Substitutions in a minibinder against a Cytophaga CheY-like response regulator

Target, a CheY-like response regulator from Cytophaga: MSKEIHFLLIDDDEDDREFFQFALEDINRNIGYTGVESGYDALHLLKNGPQPDYIFLDLNMPGMSGRECLMELKKDRVFSHIPVIIFSTSSDPYDREETKKLGAIDFITKPTKTSELVKSLNTFLSNHLSPKI

Starting minibinder, 83 residues: SGLLPLFNPEETRRILSVVRSLLRLYVEAKIALGADTEEESNAIAQEVLKEIPKVPGLSDLERVAVAHYFLKFPDRYDEDDLQ

A model of the two together, with the target as the first chain:
Amino acid sequence: MSKEIHFLLIDDDEDDREFFQFALEDINRNIGYTGVESGYDALHLLKNGPQPDYIFLDLNMPGMSGRECLMELKKDRVFSHIPVIIFSTSSDPYDREETKKLGAIDFITKPTKTSELVKSLNTFLSNHLSPKI
Amino acid sequence: SGLLPLFNPEETRRILSVVRSLLRLYVEAKIALGADTEEESNAIAQEVLKEIPKVPGLSDLERVAVAHYFLKFPDRYDEDDLQ
Repeated sequence: MSKEIHFLLIDDDEDDREFFQFALEDINRNIGYTGVESGYDALHLLKNGPQPDYIFLDLNMPGMSGRECLMELKKDRVFSHIPVIIFSTSSDPYDREETKKLGAIDFITKPTKTSELVKSLNTFLSNHLSPKI
Repeated sequence: SGLLPLFNPEETRRILSVVRSLLRLYVEAKIALGADTEEESNAIAQEVLKEIPKVPGLSDLERVAVAHYFLKFPDRYDEDDLQ
């Protein structure tokens, strides 16, 4: 049996977390999902449990911002190997460039429609889980 | 606040799978009937809600959650999702 891929979403917006989880039902893969509302909760979870295969990180969060959370994830040698994808409403090229320099592997601007989100996630999976010949 | 935290992962997947099926039915009906107004769309949504009691294998709480999310997501689901 193939291993389940596990996504951790870090986003303070409950509606966005629920929508992301809903869109995963349209992905034709077995994907595990964990959603947390803050960077603090994410760091706590990562220290006390199994690590996800990918972290999706919102930039615009109260308290610990997405940039701060990204820096904390990449500073800690235990977590720094986990790929982080920015998942944000921002379409500002500066945000994309800055987060890349901070260690994010990809940047996805949040779509509002399920088909667009599913397409973005499938494109991401295709780019990062390339099949072998 | 959302209802998904009340459920374990298997229950959540079941709820969201049923929501997806109902949203597909809703969008298909809107296309077939040429519904363009909020009133027409709401009428179709009300007819689709009548399917929830007919879905086997759901608890009463799960049926409440299905209705909740079906009504929450219609603006995010359209004909492109039928493919």

The site centers on target F19 and F22, flanked by Q21 and the acidic E14, D15, D16, E18, E25 and D26. Target P111 through S115 complete it. The binder meets this surface with helices 1 and 3 and loops near both termini. All structures and binding effects here are predictions, not experimental findings. Each variant is made from and compared with the parent, the best design so far.

Variant 1 combines R20V, F73L and D80N. Binder R20 lies against target F22 and forms a salt bridge with D26, F73 contacts target E18, F19 and F22, and D80 grazes target S115. Predicted binding is greatly reduced. No reliable bound arrangement emerges. Losing both a charge pair and an aromatic ring is a plausible cause.

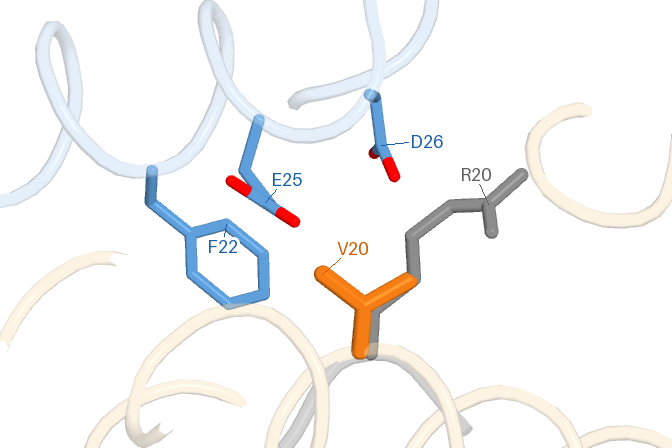
R20V is shown with the old side chain in gray, the new one in orange, and target F22, E25 and D26 in blue. Here and below, any dashes link polar atoms that lie close in one sampled model; the text follows the consensus of the predictions, so the two can differ.

Variant 2 carries L16F, D36S and S41A. L16, in helix 1, rests against target Q21, F22 and E25, while the other two have no lasting target contact. The set is predicted to improve binding and becomes the parent. F16 keeps the same neighbors and may cover them more fully, though its effect is not isolated.

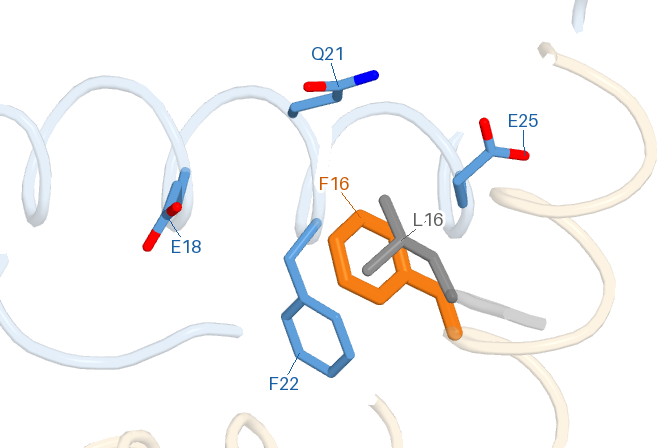
L16F is shown with target E18, Q21, F22 and E25.

Variant 3 makes R13A and F16R in helix 1, where R13 touches target E25 and F16 covers target Q21, F22 and E25. The pair is computed to be strongly unfavorable. R16 gains a salt bridge to target E25, but A13 loses contact, binder L23 and Y77 leave target F22, and R20 no longer rests on target D26. The new charge pair apparently cannot make up for the looser packing.

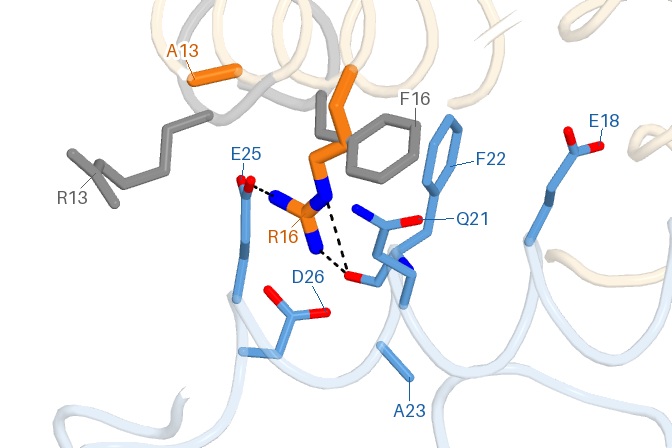
F16R and R13A are shown with target Q21, F22, E25 and D26.

Variant 4 introduces G2D, V19A and R20W. The G2 backbone hydrogen-bonds to target E14, V19 touches target F22, and R20 bonds to target D26 and the F22 backbone. These changes are predicted to impair binding severely. The complex cannot be modelled with confidence, so lost packing, lost charge pairing and a less flexible loop all remain possible causes.

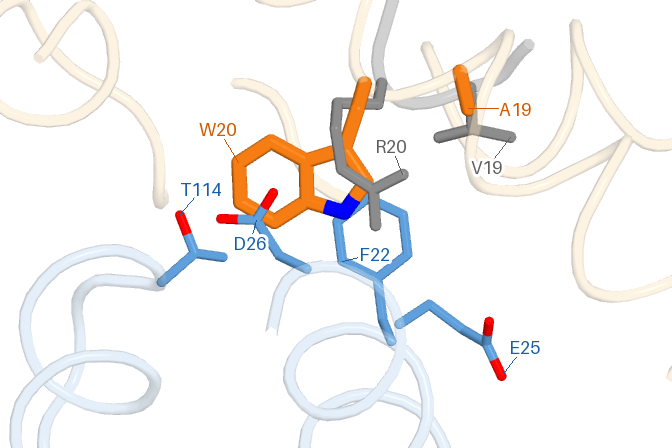
R20W and V19A are shown with target F22, E25, D26 and T114.

Variant 5 alters the terminal loops with S1R and D81S. S1 brushes target E14, while D81 contacts target T114 and S115 and hydrogen-bonds to the S115 backbone. Predicted binding is essentially unchanged, and the parent stays. R1 remains peripheral, and S81 keeps the hydrogen bond without the packing, suggesting that this packing matters little.

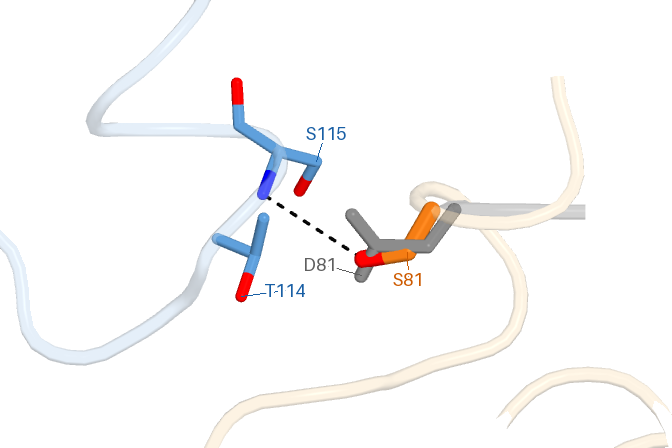
D81S is shown with target T114 and S115.

Variant 6 contains S1Q, L3M and N42D. S1 and L3 only skim target E14 and E18, respectively, and N42 in helix 2 is off the interface. Predicted binding is sharply reduced. The binder has no dependable placement, which the sparse original contacts do not explain.

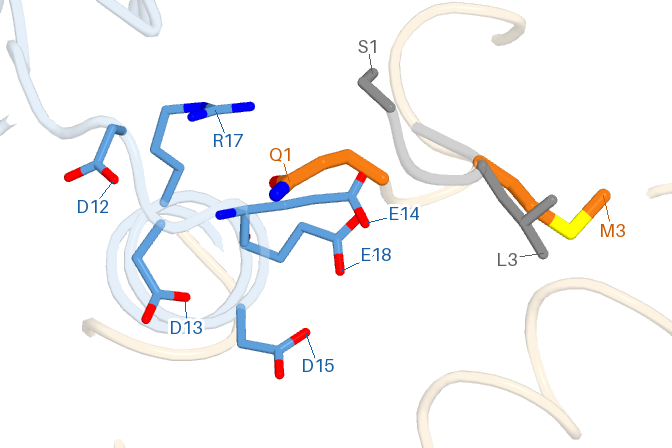
S1Q and L3M are overlaid on the parent's pose near target E14, D15 and E18.

Variant 7 pairs K72N with D81Q. K72, in helix 3, forms salt bridges with target D15 and E18, and D81 meets target T114 and S115. The result is computed to be highly unfavorable. N72 disengages and Q81 loses the hydrogen bond. Links from binder D75 to target K113 and from R76 to target D16 also vanish, although S1 gains a bond to target D15. Removing a positive charge from this acidic patch probably contributes.

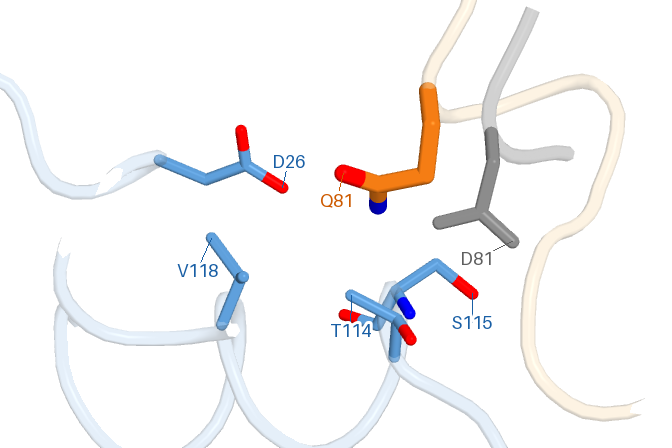
D81Q is shown with target D26, T114 and S115.

Variant 8 places Y77R and D78E in the loop after helix 3. Y77 lies against target F22 and T114, and D78 lightly touches target K113 and S115. The pair is predicted to impair binding greatly. Neither new residue holds a contact, and binder R76 loses target D16 and F19. Polar contacts rearrange around target K113 and T114, but seemingly cannot replace the aromatic packing.

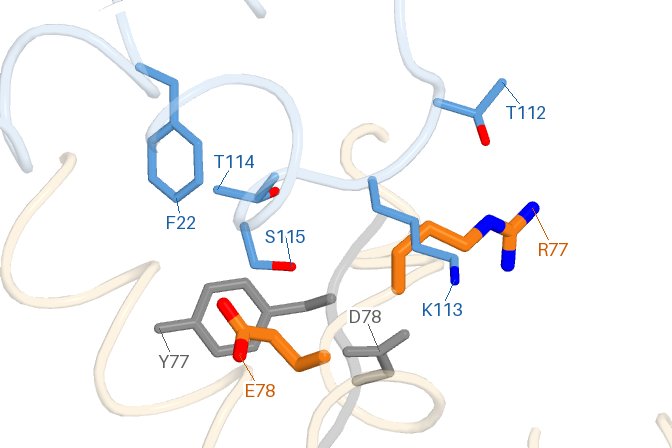
Y77R and D78E are shown with target F22, K113, T114 and S115.

Variant 9 consists of P5H and T12I. Loop residue P5 has no stable target partner, and T12 in helix 1 just reaches target Q21. Predicted binding is improved, and both substitutions pass into the parent. The new residues are equally peripheral, and binder D81 slips off target T114, so the contacts leave the gain unexplained.

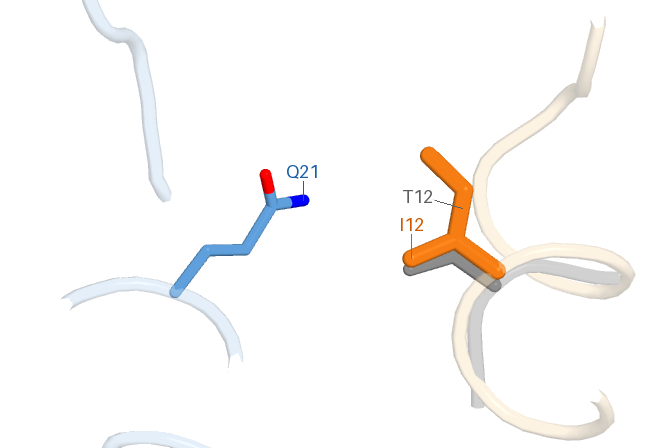
T12I is shown with target Q21.

Variant 10 makes G2N and Y69N. G2 bonds through its backbone to target E14, and Y69 in helix 3 leans on and hydrogen-bonds to target E18. The combination is computed to be very unfavorable. No convincing complex results. Asparagine may be too short to reach from position 69, or may distort the loop at position 2.

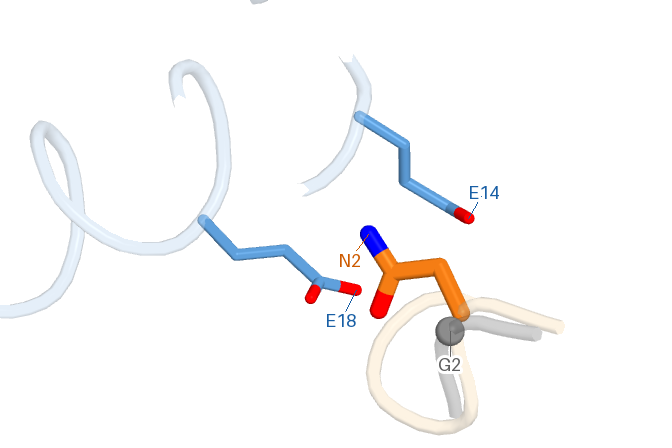
G2N is overlaid on the parent's pose near target E14 and E18.

Variant 11 carries F73I and D78S. F73 spans target F19 and F22, while D78 grazes target K113. Predicted binding is much reduced. I73 reaches only target F22, and although S78 settles against target K113, binder D75 loses its bond there. A branched aliphatic side chain probably cannot bridge both target rings.

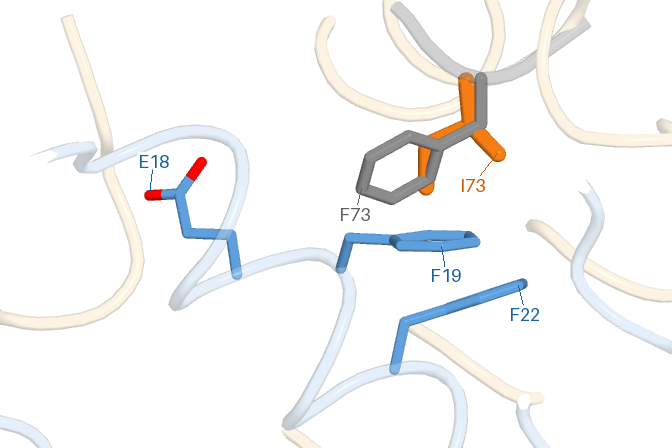
F73I is shown with target E18, F19 and F22.

Variant 12 combines R20K, D75L and R76F. R20 engages target F22 and D26, and the D75 backbone bonds to target K113. R76, in helix 3, pairs with target D16, lies on F19, and hydrogen-bonds to T112 and T114. The set is predicted to impair binding severely. K20 preserves its contacts, but L75 detaches and F76 loses target D16 and T112, which points toward the helix 3 changes.

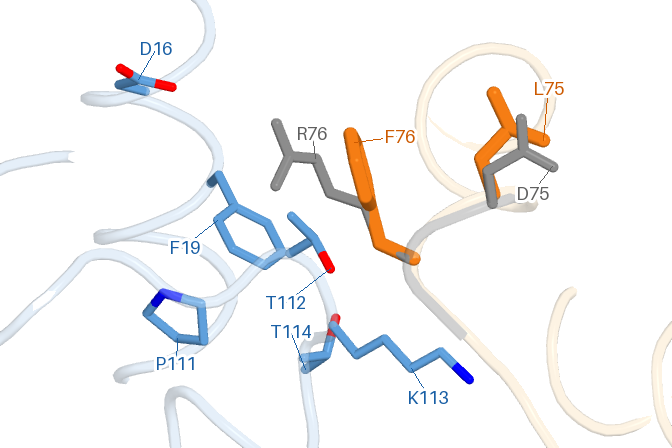
R76F and D75L are shown with target D16, F19 and T112 through T114.

Variant 13 introduces R13Q and R76M. R13 rests on target E25, and R76 reaches target D16, F19, T112 and T114. Predicted binding is reduced. Q13 largely withdraws, and M76 retains only target F19 and T114. Binder F73 also loses target F19, and D75 loses target K113. Methionine seems to mimic arginine's hydrocarbon stem but not its polar tip.

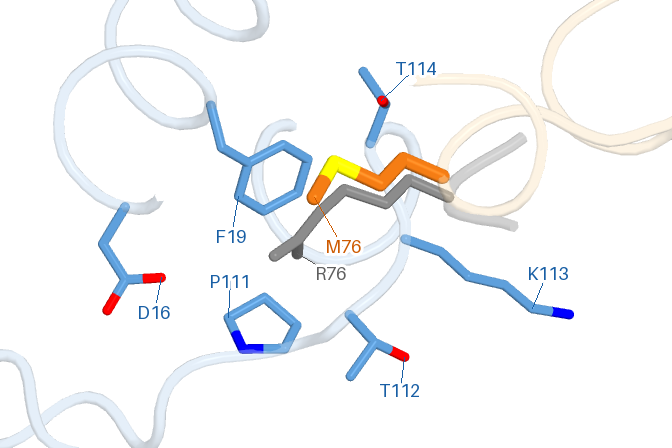
R76M is shown with target D16, F19, T112 and T114.

Variant 14 has E28R in helix 1 and P74K in helix 3, where neither original residue steadily contacts the target. The pair is computed to be favorable and is carried forward. The new residues also stay off the target, while binder D81 regains target T114. Added positive charge may suit the acidic site, or removing proline may steady the helix.

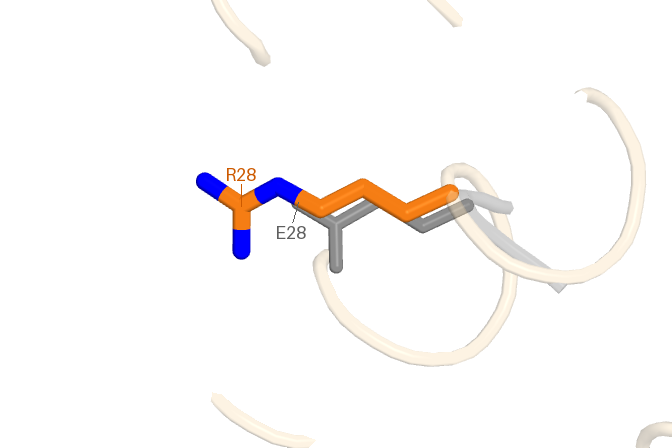
E28R is shown with no target residue near enough to draw.

Variant 15 makes R13E and R76Y. In this parent, R13 touches target E25, and R76 contacts target F19, T112 and T114. The substitutions are predicted to impair binding. E13 scarcely reaches target E25, perhaps through charge repulsion, and Y76 lacks the bond to the target T112 backbone. Either loss could contribute.

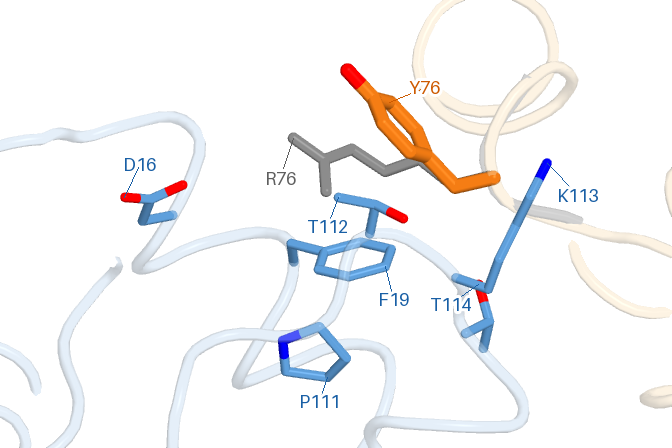
R76Y is shown with target D16, F19, T112 and T114.

Variant 16 comprises F16L, F73L and R76L. F16 covers target Q21, F22 and E25, F73 spans target F19 and F22, and R76 meets target F19, T112 and T114. Predicted binding is greatly reduced. L16 keeps its neighbors, but L73 loses target F19, L76 loses target T112, and binder V19 leaves target F22. Leucine likely lacks the reach needed at 73 and the hydrogen-bond donors needed at 76.

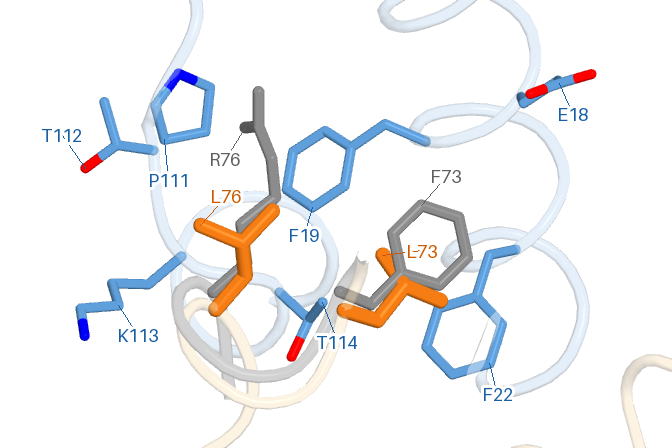
R76L and F73L are shown with target F19, F22, T112 and T114.

The best design overall is variant 14, which carries P5H, T12I, L16F, E28R, D36S, S41A and P74K. Its predicted binding is greatly improved over the start, and its interface is modelled with confidence.

Final sequence: SGLLHLFNPEEIRRIFSVVRSLLRLYVRAKIALGASTEEEANAIAQEVLKEIPKVPGLSDLERVAVAHYFLKFKDRYDEDDLQ

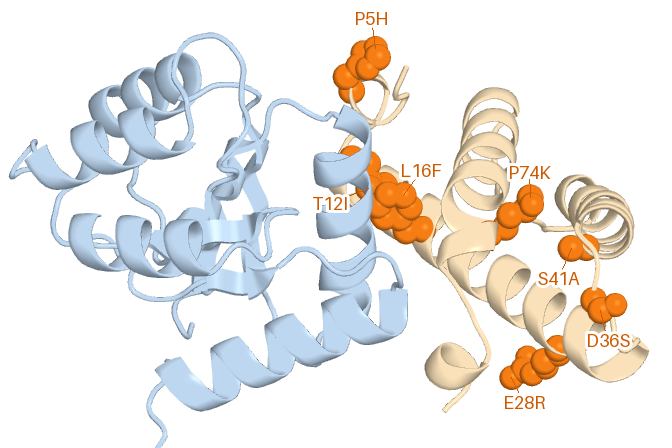
The final complex is shown with the target in pale blue, the binder in pale orange, and side chains that differ from the start as orange spheres.

The predictions favor a binder that covers target F19 and F22 with aromatic side chains at 16, 73 and 77, supported by binder V19 and L23. Around this core they favor long basic residues: R13 beside target E25, R20 paired with target D26, K72 between target D15 and E18, and R76 lying on target F19 while bonding to the T112 backbone. Hydrogen bonds from binder Y69 to target E18, and from the G2 and D75 backbones to target E14 and K113, complete the interface.

Because the substitutions come in groups, these preferences are inferences. The predictions argue against aliphatic residues at 73, hydrophobic replacements at 76, arginine at 16 or 77, and removing positive charges that face the acidic rim. Peripheral positions offer room for predicted gains, but changes there can also be costly.